# Nanobody edits against an anti-sigma factor antagonist

## The surface under the binder

The target is an anti-sigma factor antagonist from Peptoniphilaceae; the sequence may be one domain of it. The binder covers a largely helical face. At its centre lies a greasy patch of Ile66, Leu91, Ile94, Thr95, Leu97 and Leu100. Lys70 and Lys73 line one side, and the loop residues Tyr56, Met57 and Asp58 lead into Ser59 on another.

Target: MSFQIARQYDEDENLLVLKPKGELDITSTPDFKRVGEREYEKYKTDILINAEDLIYMDSTGLGAFIYLLKLCKDDNKKIKIINMKKSIRKLFTITQLDNLFIFEGEENE

The binder is a nanobody, numbered here sequentially along its chain.

Starting nanobody: QVQLQESGGGLVQAGDSLRLSCTTSGSTRRPTWLGWFRQAPGEEREFGASIDGDSLTLYADSVKGRFTISRDNAKNTVYLQMNSLKAEDTAVYYCAALYASPEPHGEPSIYWGQGTQVTVSS

Here is the predicted structure of the unmutated complex.
Amino acid sequence: MSFQIARQYDEDENLLVLKPKGELDITSTPDFKRVGEREYEKYKTDILINAEDLIYMDSTGLGAFIYLLKLCKDDNKKIKIINMKKSIRKLFTITQLDNLFIFEGEENE
Amino acid sequence: QVQLQESGGGLVQAGDSLRLSCTTSGSTRRPTWLGWFRQAPGEEREFGASIDGDSLTLYADSVKGRFTISRDNAKNTVYLQMNSLKAEDTAVYYCAALYASPEPHGEPSIYWGQGTQVTVSS
Repeated sequence: MSFQIARQYDEDENLLVLKPKGELDITSTPDFKRVGEREYEKYKTDILINAEDLIYMDSTGLGAFIYLLKLCKDDNKKIKIINMKKSIRKLFTITQLDNLFIFEGEENE
Repeated sequence: QVQLQESGGGLVQAGDSLRLSCTTSGSTRRPTWLGWFRQAPGEEREFGASIDGDSLTLYADSVKGRFTISRDNAKNTVYLQMNSLKAEDTAVYYCAALYASPEPHGEPSIYWGQGTQVTVSS
């Protein structure tokens, strides 16, 4: 299944919105890292990740989120995640990395 | 099956250094993510540092600049070099390893060590 990432800069909120679609695994993680870094370096803002179309993520995909987090922390920027499926959010909770991201209180089945 | 064993803890003085080691065994596969956490008495376990399969490191603000995480894949070992130790660093230190599922779309698994005590006296 092909991985895609939509990106939009919300000028009114000064917010970079990333919307990963599909499966985030060893084959797609390089693309997510590359696009996320490129967009972040262009805007240097807080990031909103809308995960409503992210249907699967494995442990290598977790590394992509950590990569973006490190970029943001170096600039005192934050990452907020919305609409992430419960099964995927579990990866953050079992590693206790969920405290490093801002999850809005909804879980997508 | 997967087992993690921490070592290197002990009693030291403030300003000293210690190096913790965590060796993984019981799998032919390498973890995709390794982390060090710590838990002081009466507190919840907190993130300290992590390293992934691409050697990307992440540190909690409280240890950044003093602690360095590294790995030796040939020895299946992750290290935590702790410099300029403070009394506030006193805790049980746990390593954790995240493994990808061998099955398509399988859930990854996390494993924890038993912990090693680090005590920093002032």

In the starting model, Trp33 in CDR1, Leu56 and Leu58 in CDR2, Leu98 and Ile110 in CDR3, and framework Phe37 and Phe47 supply most of the nonpolar contact. Asp61 and Lys64 form salt bridges with target Lys73 and Asp74. Every structure and every outcome below is a computer prediction, not a laboratory measurement. Each round is compared with the incumbent, the best design so far, which at first is the starting nanobody.

## Thr32→Asp + Pro108→Trp

Thr32, in CDR1, hydrogen-bonds to target Ser59 and rests against Thr60. Pro108, in CDR3, sits against Leu91. This round replaces them with an acid and a large aromatic.

The pair is predicted to be strongly deleterious, and the incumbent stays. The model finds no reliable placement for the edited binder, so there are no trustworthy new contacts to read, and the two edits cannot be told apart.

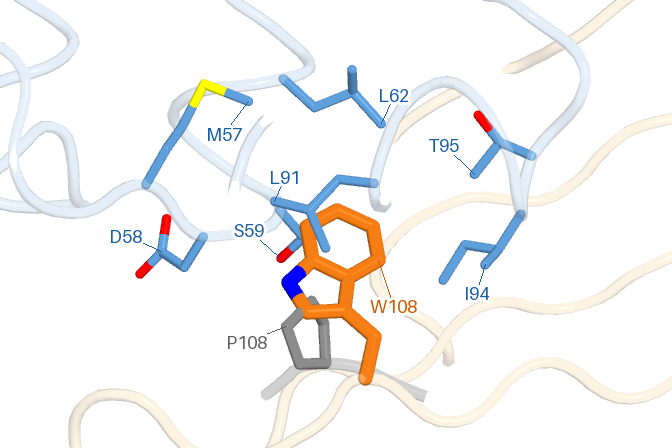
Close-up of Pro108→Trp, with the old side chain gray, the new one orange and target residues, including Ser59, Leu91 and Thr95, blue. Each close-up shows one of several predicted models, with close polar atoms joined by dashes; the description keeps to bonds found in a majority of the models.

## Ala100→Arg

Ala100 lies in CDR3 and only grazes target Ser59. Arginine adds length and a positive charge.

The edit is predicted to be neutral, and the incumbent stays. Arg100 makes only glancing contact with Asp58, Ser59 and Thr60. Its charge could in principle suit Asp58, but no salt bridge forms in the model, which may be why nothing is gained.

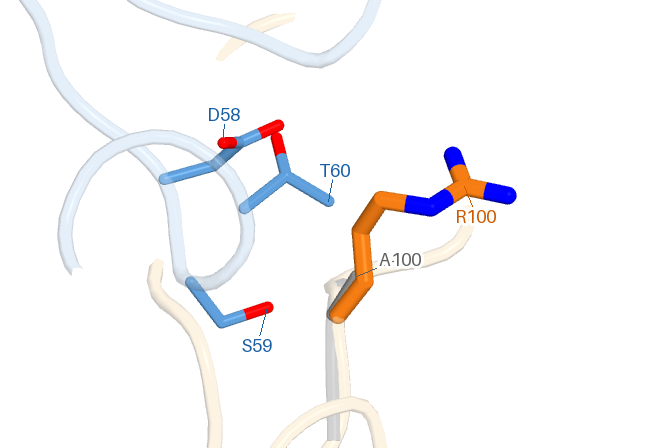
Close-up of Ala100→Arg near target residues Asp58, Ser59 and Thr60.

## Gly106→Tyr

Gly106, in CDR3, has no side chain; its backbone hydrogen-bonds to target Tyr56. Tyrosine puts a bulky ring at this point.

The modelled interface deteriorates, and the incumbent stays. Tyr106 holds no steady contact with the target, and neighbouring His105 no longer rests on Glu23. The likely cost is a lost hydrogen bond with nothing replacing it.

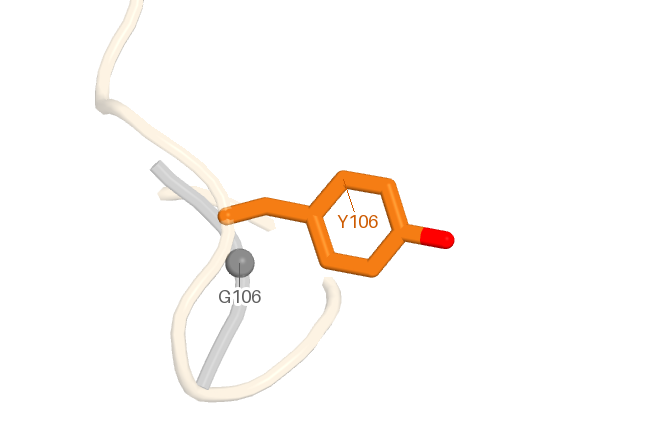
Close-up of Gly106→Tyr, where no target residue is close enough to be drawn.

## Asp52→Asn

Asp52, in CDR2, lightly touches target Lys33 and Gly63. Asparagine keeps the approximate size but removes the negative charge.

The variant performs on a par with the incumbent in silico, so the incumbent stays. Asn52 merely brushes Gly63. Elsewhere, Phe37 gains contact with Gln96 while Trp33 loses Ile66. The original charge was making no firm salt bridge, so its removal probably costs little.

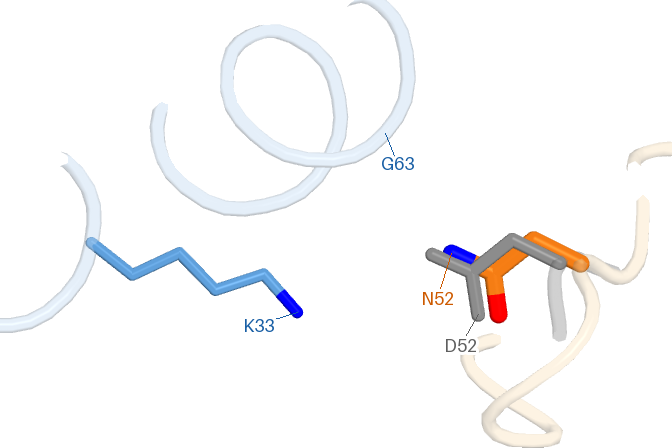
Close-up of Asp52→Asn near target residues Lys33 and Gly63.

## Thr32→Ser + Leu58→Gln

Thr32 returns, this time to a smaller hydroxyl residue. Leu58, in CDR2, lies against target Ile66 and the Lys70 and Lys73 side chains; glutamine makes that position polar.

The double edit falls far behind in the prediction, and the incumbent stays. Again the model settles on no dependable pose. Replacing a nonpolar side chain beside Ile66 with a polar one is a plausible contributor, but the pairing leaves the blame unassigned.

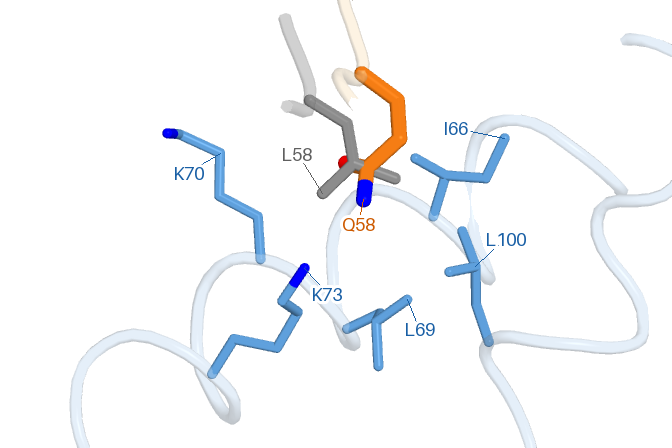
Close-up of Leu58→Gln near target residues including Ile66, Lys70 and Lys73.

## Ala100→Tyr

At position 100, where alanine just grazes Ser59, the edit now brings in a large aromatic ring.

It underperforms in silico, and the incumbent stays. Tyr100 still does no more than graze Ser59, and the backbone hydrogen bond from Thr57 to Lys70 disappears. The added bulk appears to earn no contact that would pay for it.

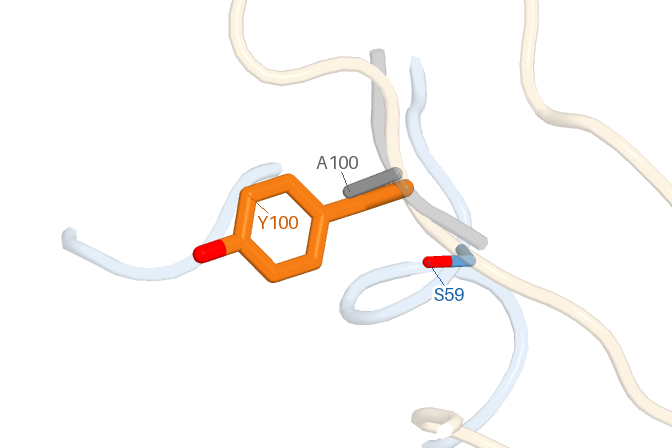
Close-up of Ala100→Tyr near target residue Ser59.

## His105→Arg

His105, in CDR3, hydrogen-bonds to target Glu23 and lies against both Glu23 and Tyr56. Arginine is longer and positively charged.

The prediction shows no real change, and the incumbent stays. Arg105 forms a salt bridge with Glu23 and keeps its contact with Tyr56. One polar link to Glu23 seems to have been exchanged for another.

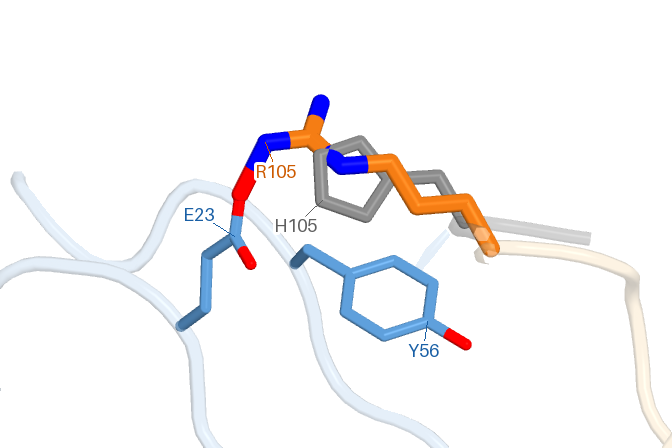
Close-up of His105→Arg near target residues Glu23 and Tyr56.

## Asp54→Glu

Asp54, in CDR2, forms a salt bridge with target Lys33. Glutamate has the same charge on a slightly longer side chain.

The edit is predicted to be neutral, leaving the incumbent in place. Glu54 keeps the salt bridge, and Phe37 picks up contact with Gln96. With the charge pairing preserved, a similar result is unsurprising.

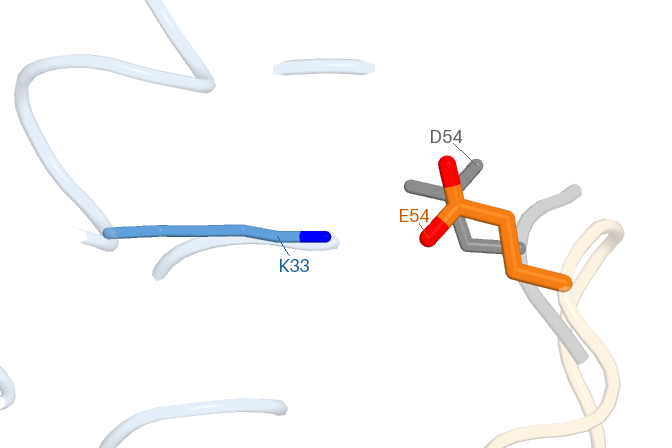
Close-up of Asp54→Glu near target residue Lys33.

## Asp52→Glu + Gly106→Gln

Asp52 touches Lys33 and Gly63 only lightly, while the backbone of Gly106 hydrogen-bonds to Tyr56. Here the first gains length and the second a polar side chain.

The pair roughly matches the incumbent in the prediction, and the incumbent stays. Glu52 now sits against Gly63 and Ile66. Gln106 has no steady contact, but the backbone of His105 takes up a hydrogen bond to Tyr56, and Glu107 lies against Lys90. Asp54 loses its salt bridge with Lys33. Gains and losses may offset one another.

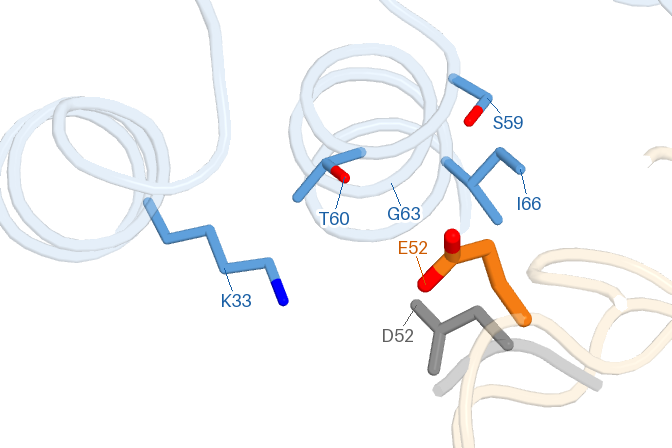
Close-up of Asp52→Glu near target residues including Lys33, Ser59, Gly63 and Ile66.

## His105→Ile

The edit gives position 105, whose histidine contacts Glu23 and Tyr56, a purely nonpolar side chain.

The complex is predicted to be destabilized, and the incumbent stays. Ile105 keeps no steady contact, and the backbone hydrogen bond from Gly106 to Tyr56 is lost too. Isoleucine cannot offer Glu23 a polar or charged partner, which likely matters here.

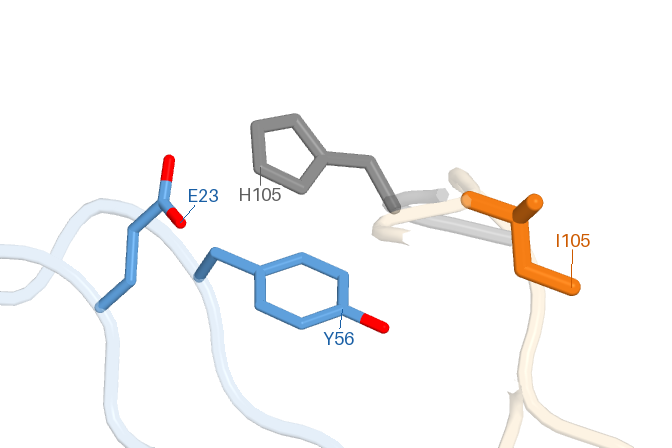
Close-up of His105→Ile near target residues Glu23 and Tyr56.

## Leu98→Val

Leu98, in CDR3, lies against target Ser59, Leu91 and Thr95. Valine is also nonpolar, but shorter.

This version comes out behind in the prediction, and the incumbent stays. Val98 only skims Ser59 and Thr95 and no longer reaches Leu91. The shorter side chain probably fills the greasy patch less well.

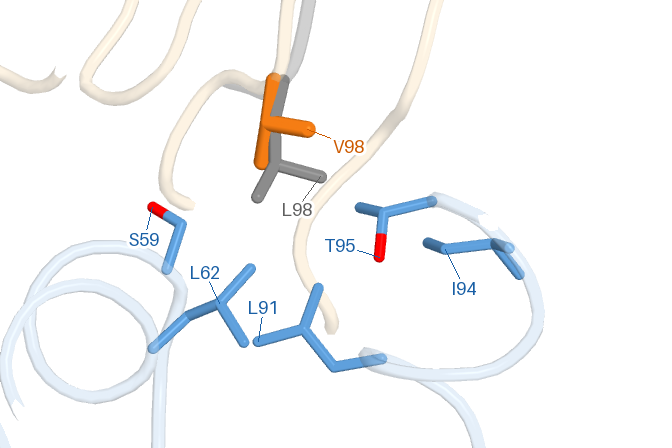
Close-up of Leu98→Val near target residues including Ser59, Leu91 and Thr95.

## Asp52→Tyr

Position 52, where aspartate lightly touches Lys33 and Gly63, now receives a large aromatic with a hydroxyl group.

The modelled interface improves, and the Tyr52 design becomes the incumbent. The Tyr52 side chain hydrogen-bonds to the backbone of Ser59 and covers Ser59, Gly63 and Ile66. Thr32 loses its hydrogen bond to Ser59, and Asp54 its salt bridge with Lys33. Tyrosine's mix of nonpolar surface and polar hydroxyl plausibly outweighs those losses.

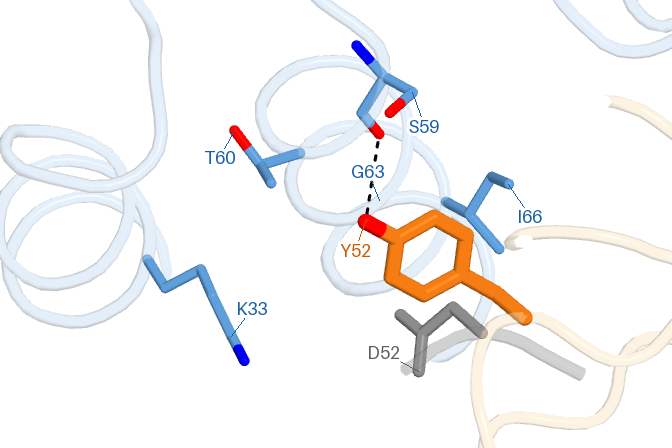
Close-up of Asp52→Tyr near target residues including Ser59, Gly63 and Ile66.

## Tyr52→Leu + Leu58→Met

Tyr52 makes the contacts just described. Leu58 now lies against Leu69, Lys70 and Lys73. Both positions change to other nonpolar side chains.

The pair is predicted to be severely deleterious, and the Tyr52 incumbent stays. Leu52 touches only Gly63, while Met58 meets Ile66, Lys70 and Leu100. Trp33 loses Leu97, and Phe47 loses Leu100. Leucine cannot replace tyrosine's hydrogen bond, but the share owed to each edit is unclear from this round.

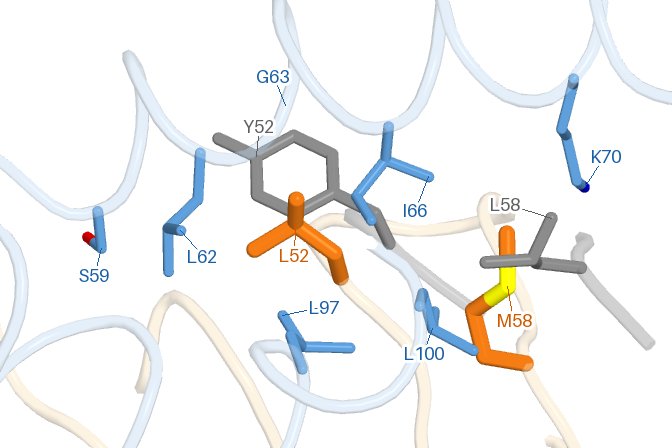
Close-up of Tyr52→Leu and Leu58→Met near target residues including Ser59, Gly63, Ile66 and Lys70.

## Ser101→Arg

Ser101, in CDR3, makes no steady contact with the target. Arginine gives this position reach and charge.

The edit underperforms in silico, and the incumbent stays. Arg101 finds no steady partner either. Tyr52 shifts its hydrogen bond from the backbone of Ser59 to that of Thr60, and Trp33 loses Leu97. A long charged side chain without a partner may be a burden.

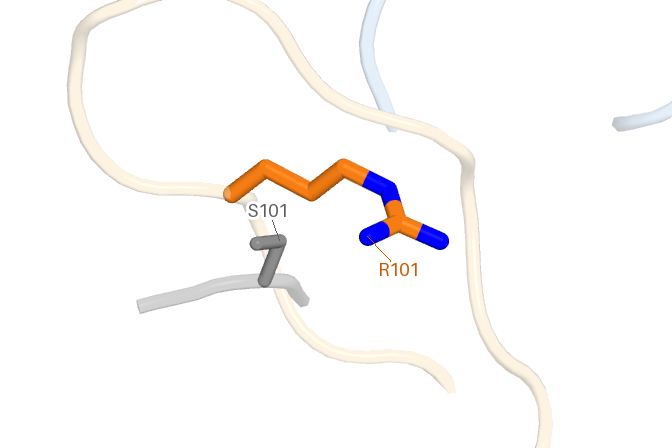
Close-up of Ser101→Arg, where no target residue is close enough to be drawn.

## Leu58→Met

This round tests the methionine at position 58 alone, with Tyr52 kept. The existing Leu58 contacts Leu69, Lys70 and Lys73.

The result is again a large predicted loss, and the incumbent stays. Met58 contacts Ile66, Leu69 and Lys70, so much of the local contact survives. Tyr52 no longer rests on Ser59, and Trp112 loses Gln96. These modest shifts do not fully explain so large a drop.

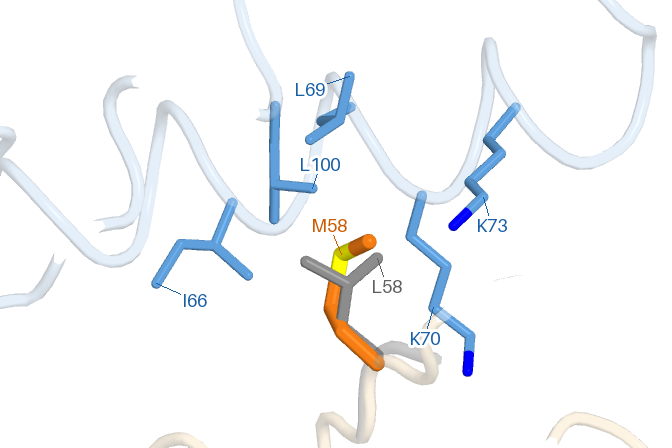
Close-up of Leu58→Met near target residues including Ile66, Leu69, Lys70 and Lys73.

## Pro108→Asp + Ile110→Ala

Pro108 sits against Leu91, and Ile110, also in CDR3, against Ile94 and Thr95. One edit introduces an acid; the other trims a nonpolar side chain.

The pair outperforms the incumbent in silico and replaces it. The Asp108 side chain hydrogen-bonds to the backbone of Ser59 while keeping contact with Leu91. Ala110 retains Ile94 but gives up Thr95. The new polar link may help, though the edits arrive together and neither can claim the gain.

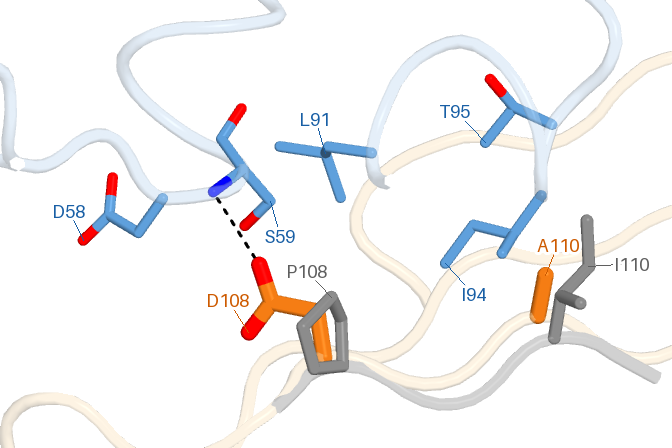
Close-up of Pro108→Asp and Ile110→Ala near target residues including Ser59, Leu91 and Ile94.

## Ser101→Arg, with Asp108 and Ala110

The same edit at position 101 now meets a different CDR3. Ser101 still has no steady contact with the target.

The edit is predicted to be beneficial, and the Arg101 design becomes the incumbent. The Arg101 side chain hydrogen-bonds to Tyr56 and to the backbone of Met57, and lies against Tyr56 and Asp58. His105 loses its contacts with Glu23 and Tyr56, and Asp108 its hydrogen bond to Ser59. Unlike before, the arginine has partners, which plausibly accounts for the reversal.

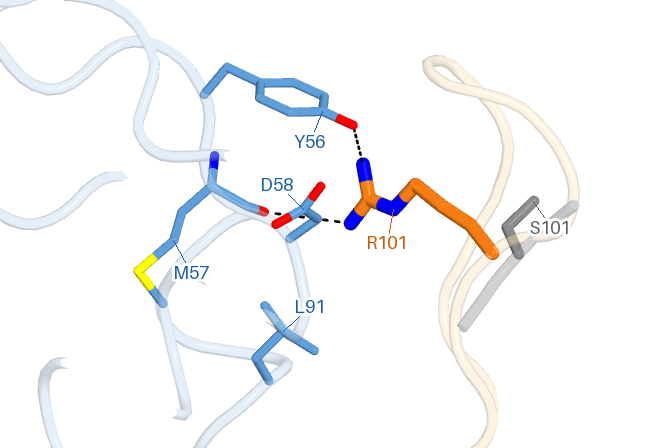
Close-up of Ser101→Arg near target residues including Tyr56, Met57 and Asp58.

## Thr28→Ser + Ala100→Arg

Thr28, in CDR1, has no steady target contact, and Ala100 just grazes Ser59. The round trims the first and places a second arginine beside Arg101.

The modelled interface deteriorates, and the incumbent stays. Ser28 remains without contact. Arg100 lightly touches Ile26, Asp58, Ser59 and Thr60, while Arg101 gains a salt bridge with Asp58. Repulsion between adjacent positive charges is one possible cost, but the paired edits leave this open.

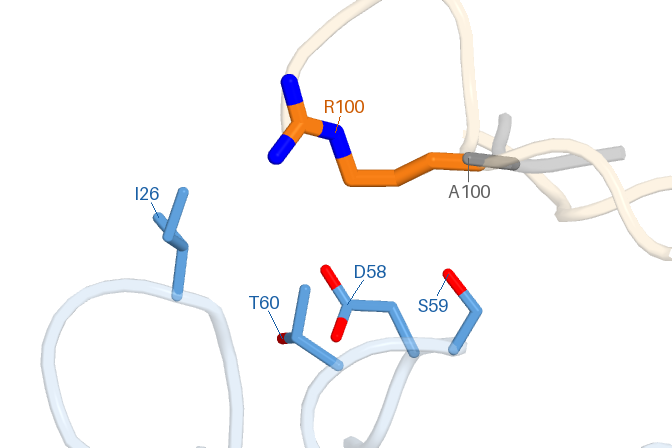
Close-up of Ala100→Arg near target residues Ile26, Asp58, Ser59 and Thr60.

## Thr32→Asp + Glu103→Arg

In the incumbent, Thr32 only skims Ser59, and Glu103, in CDR3, has no steady contact. The edits give the first a negative charge and reverse the charge of the second.

The complex is predicted to be greatly destabilized, and the incumbent stays. Yet Asp32 hydrogen-bonds to Ser59, and Arg103 forms a salt bridge with Glu23 and rests on Tyr56. Arg101 loses its hydrogen bond to Tyr56 and its contact with Asp58. That loss may contribute, but the contacts do not settle the matter.

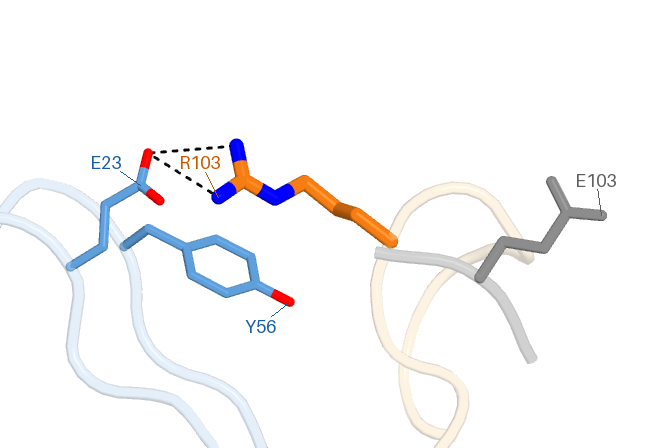
Close-up of Glu103→Arg near target residues Glu23 and Tyr56.

## The best design

The best design carries Asp52→Tyr, Ser101→Arg, Pro108→Asp and Ile110→Ala. It is predicted to be far better than the starting nanobody, with a confidently modelled interface.

Final nanobody: QVQLQESGGGLVQAGDSLRLSCTTSGSTRRPTWLGWFRQAPGEEREFGASIYGDSLTLYADSVKGRFTISRDNAKNTVYLQMNSLKAEDTAVYYCAALYARPEPHGEDSAYWGQGTQVTVSS

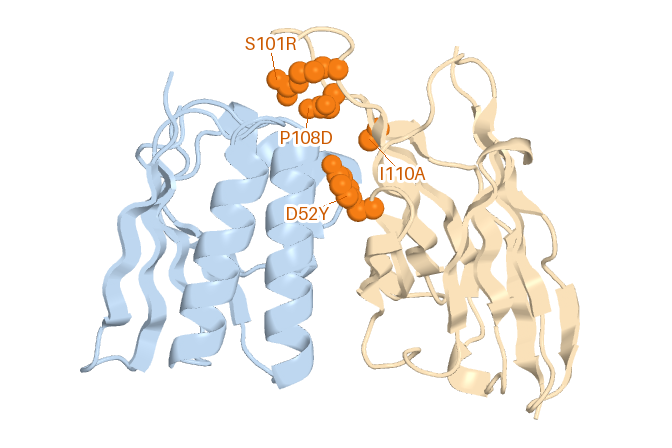
The whole final complex, with the target pale blue, the binder pale orange and the side chains that differ from the start shown as orange spheres.

## What this target wants from a binder

The predictions favor a nonpolar core framed by well-placed polar contacts. In the final model, Trp33, Phe47, Leu56 and Leu98 cover the patch around Ile66, Leu91, Ile94, Thr95 and Leu97. At position 98, leucine is favored over the shorter valine. Leucine also looks best at 58: methionine alone brings a large predicted loss, while glutamine fails only in a pair.

Position 52 favors tyrosine, which combines surface for Gly63 and Ile66 with a hydrogen bond to the backbone of Ser59. Asparagine there changes little, as does glutamate in a pair. Position 101 favors arginine only when it reaches Tyr56, Met57 and Asp58; the surrounding CDR3 decides whether it does.

Near Glu23, position 105 tolerates histidine or arginine but not isoleucine. A negative charge at 54 suits Lys33, although the best design does without that salt bridge. Asp108 with Ala110 is favored as a pair, with the credit unresolved.

Bulk needs a landing place: tyrosine is unfavorable at 100 and 106. Changes at Thr32 call for caution, since every one tried accompanies a large predicted loss, but always alongside another edit. A new contact alone is no guarantee; the predictions favor edits that add partners without disturbing the contacts already in place.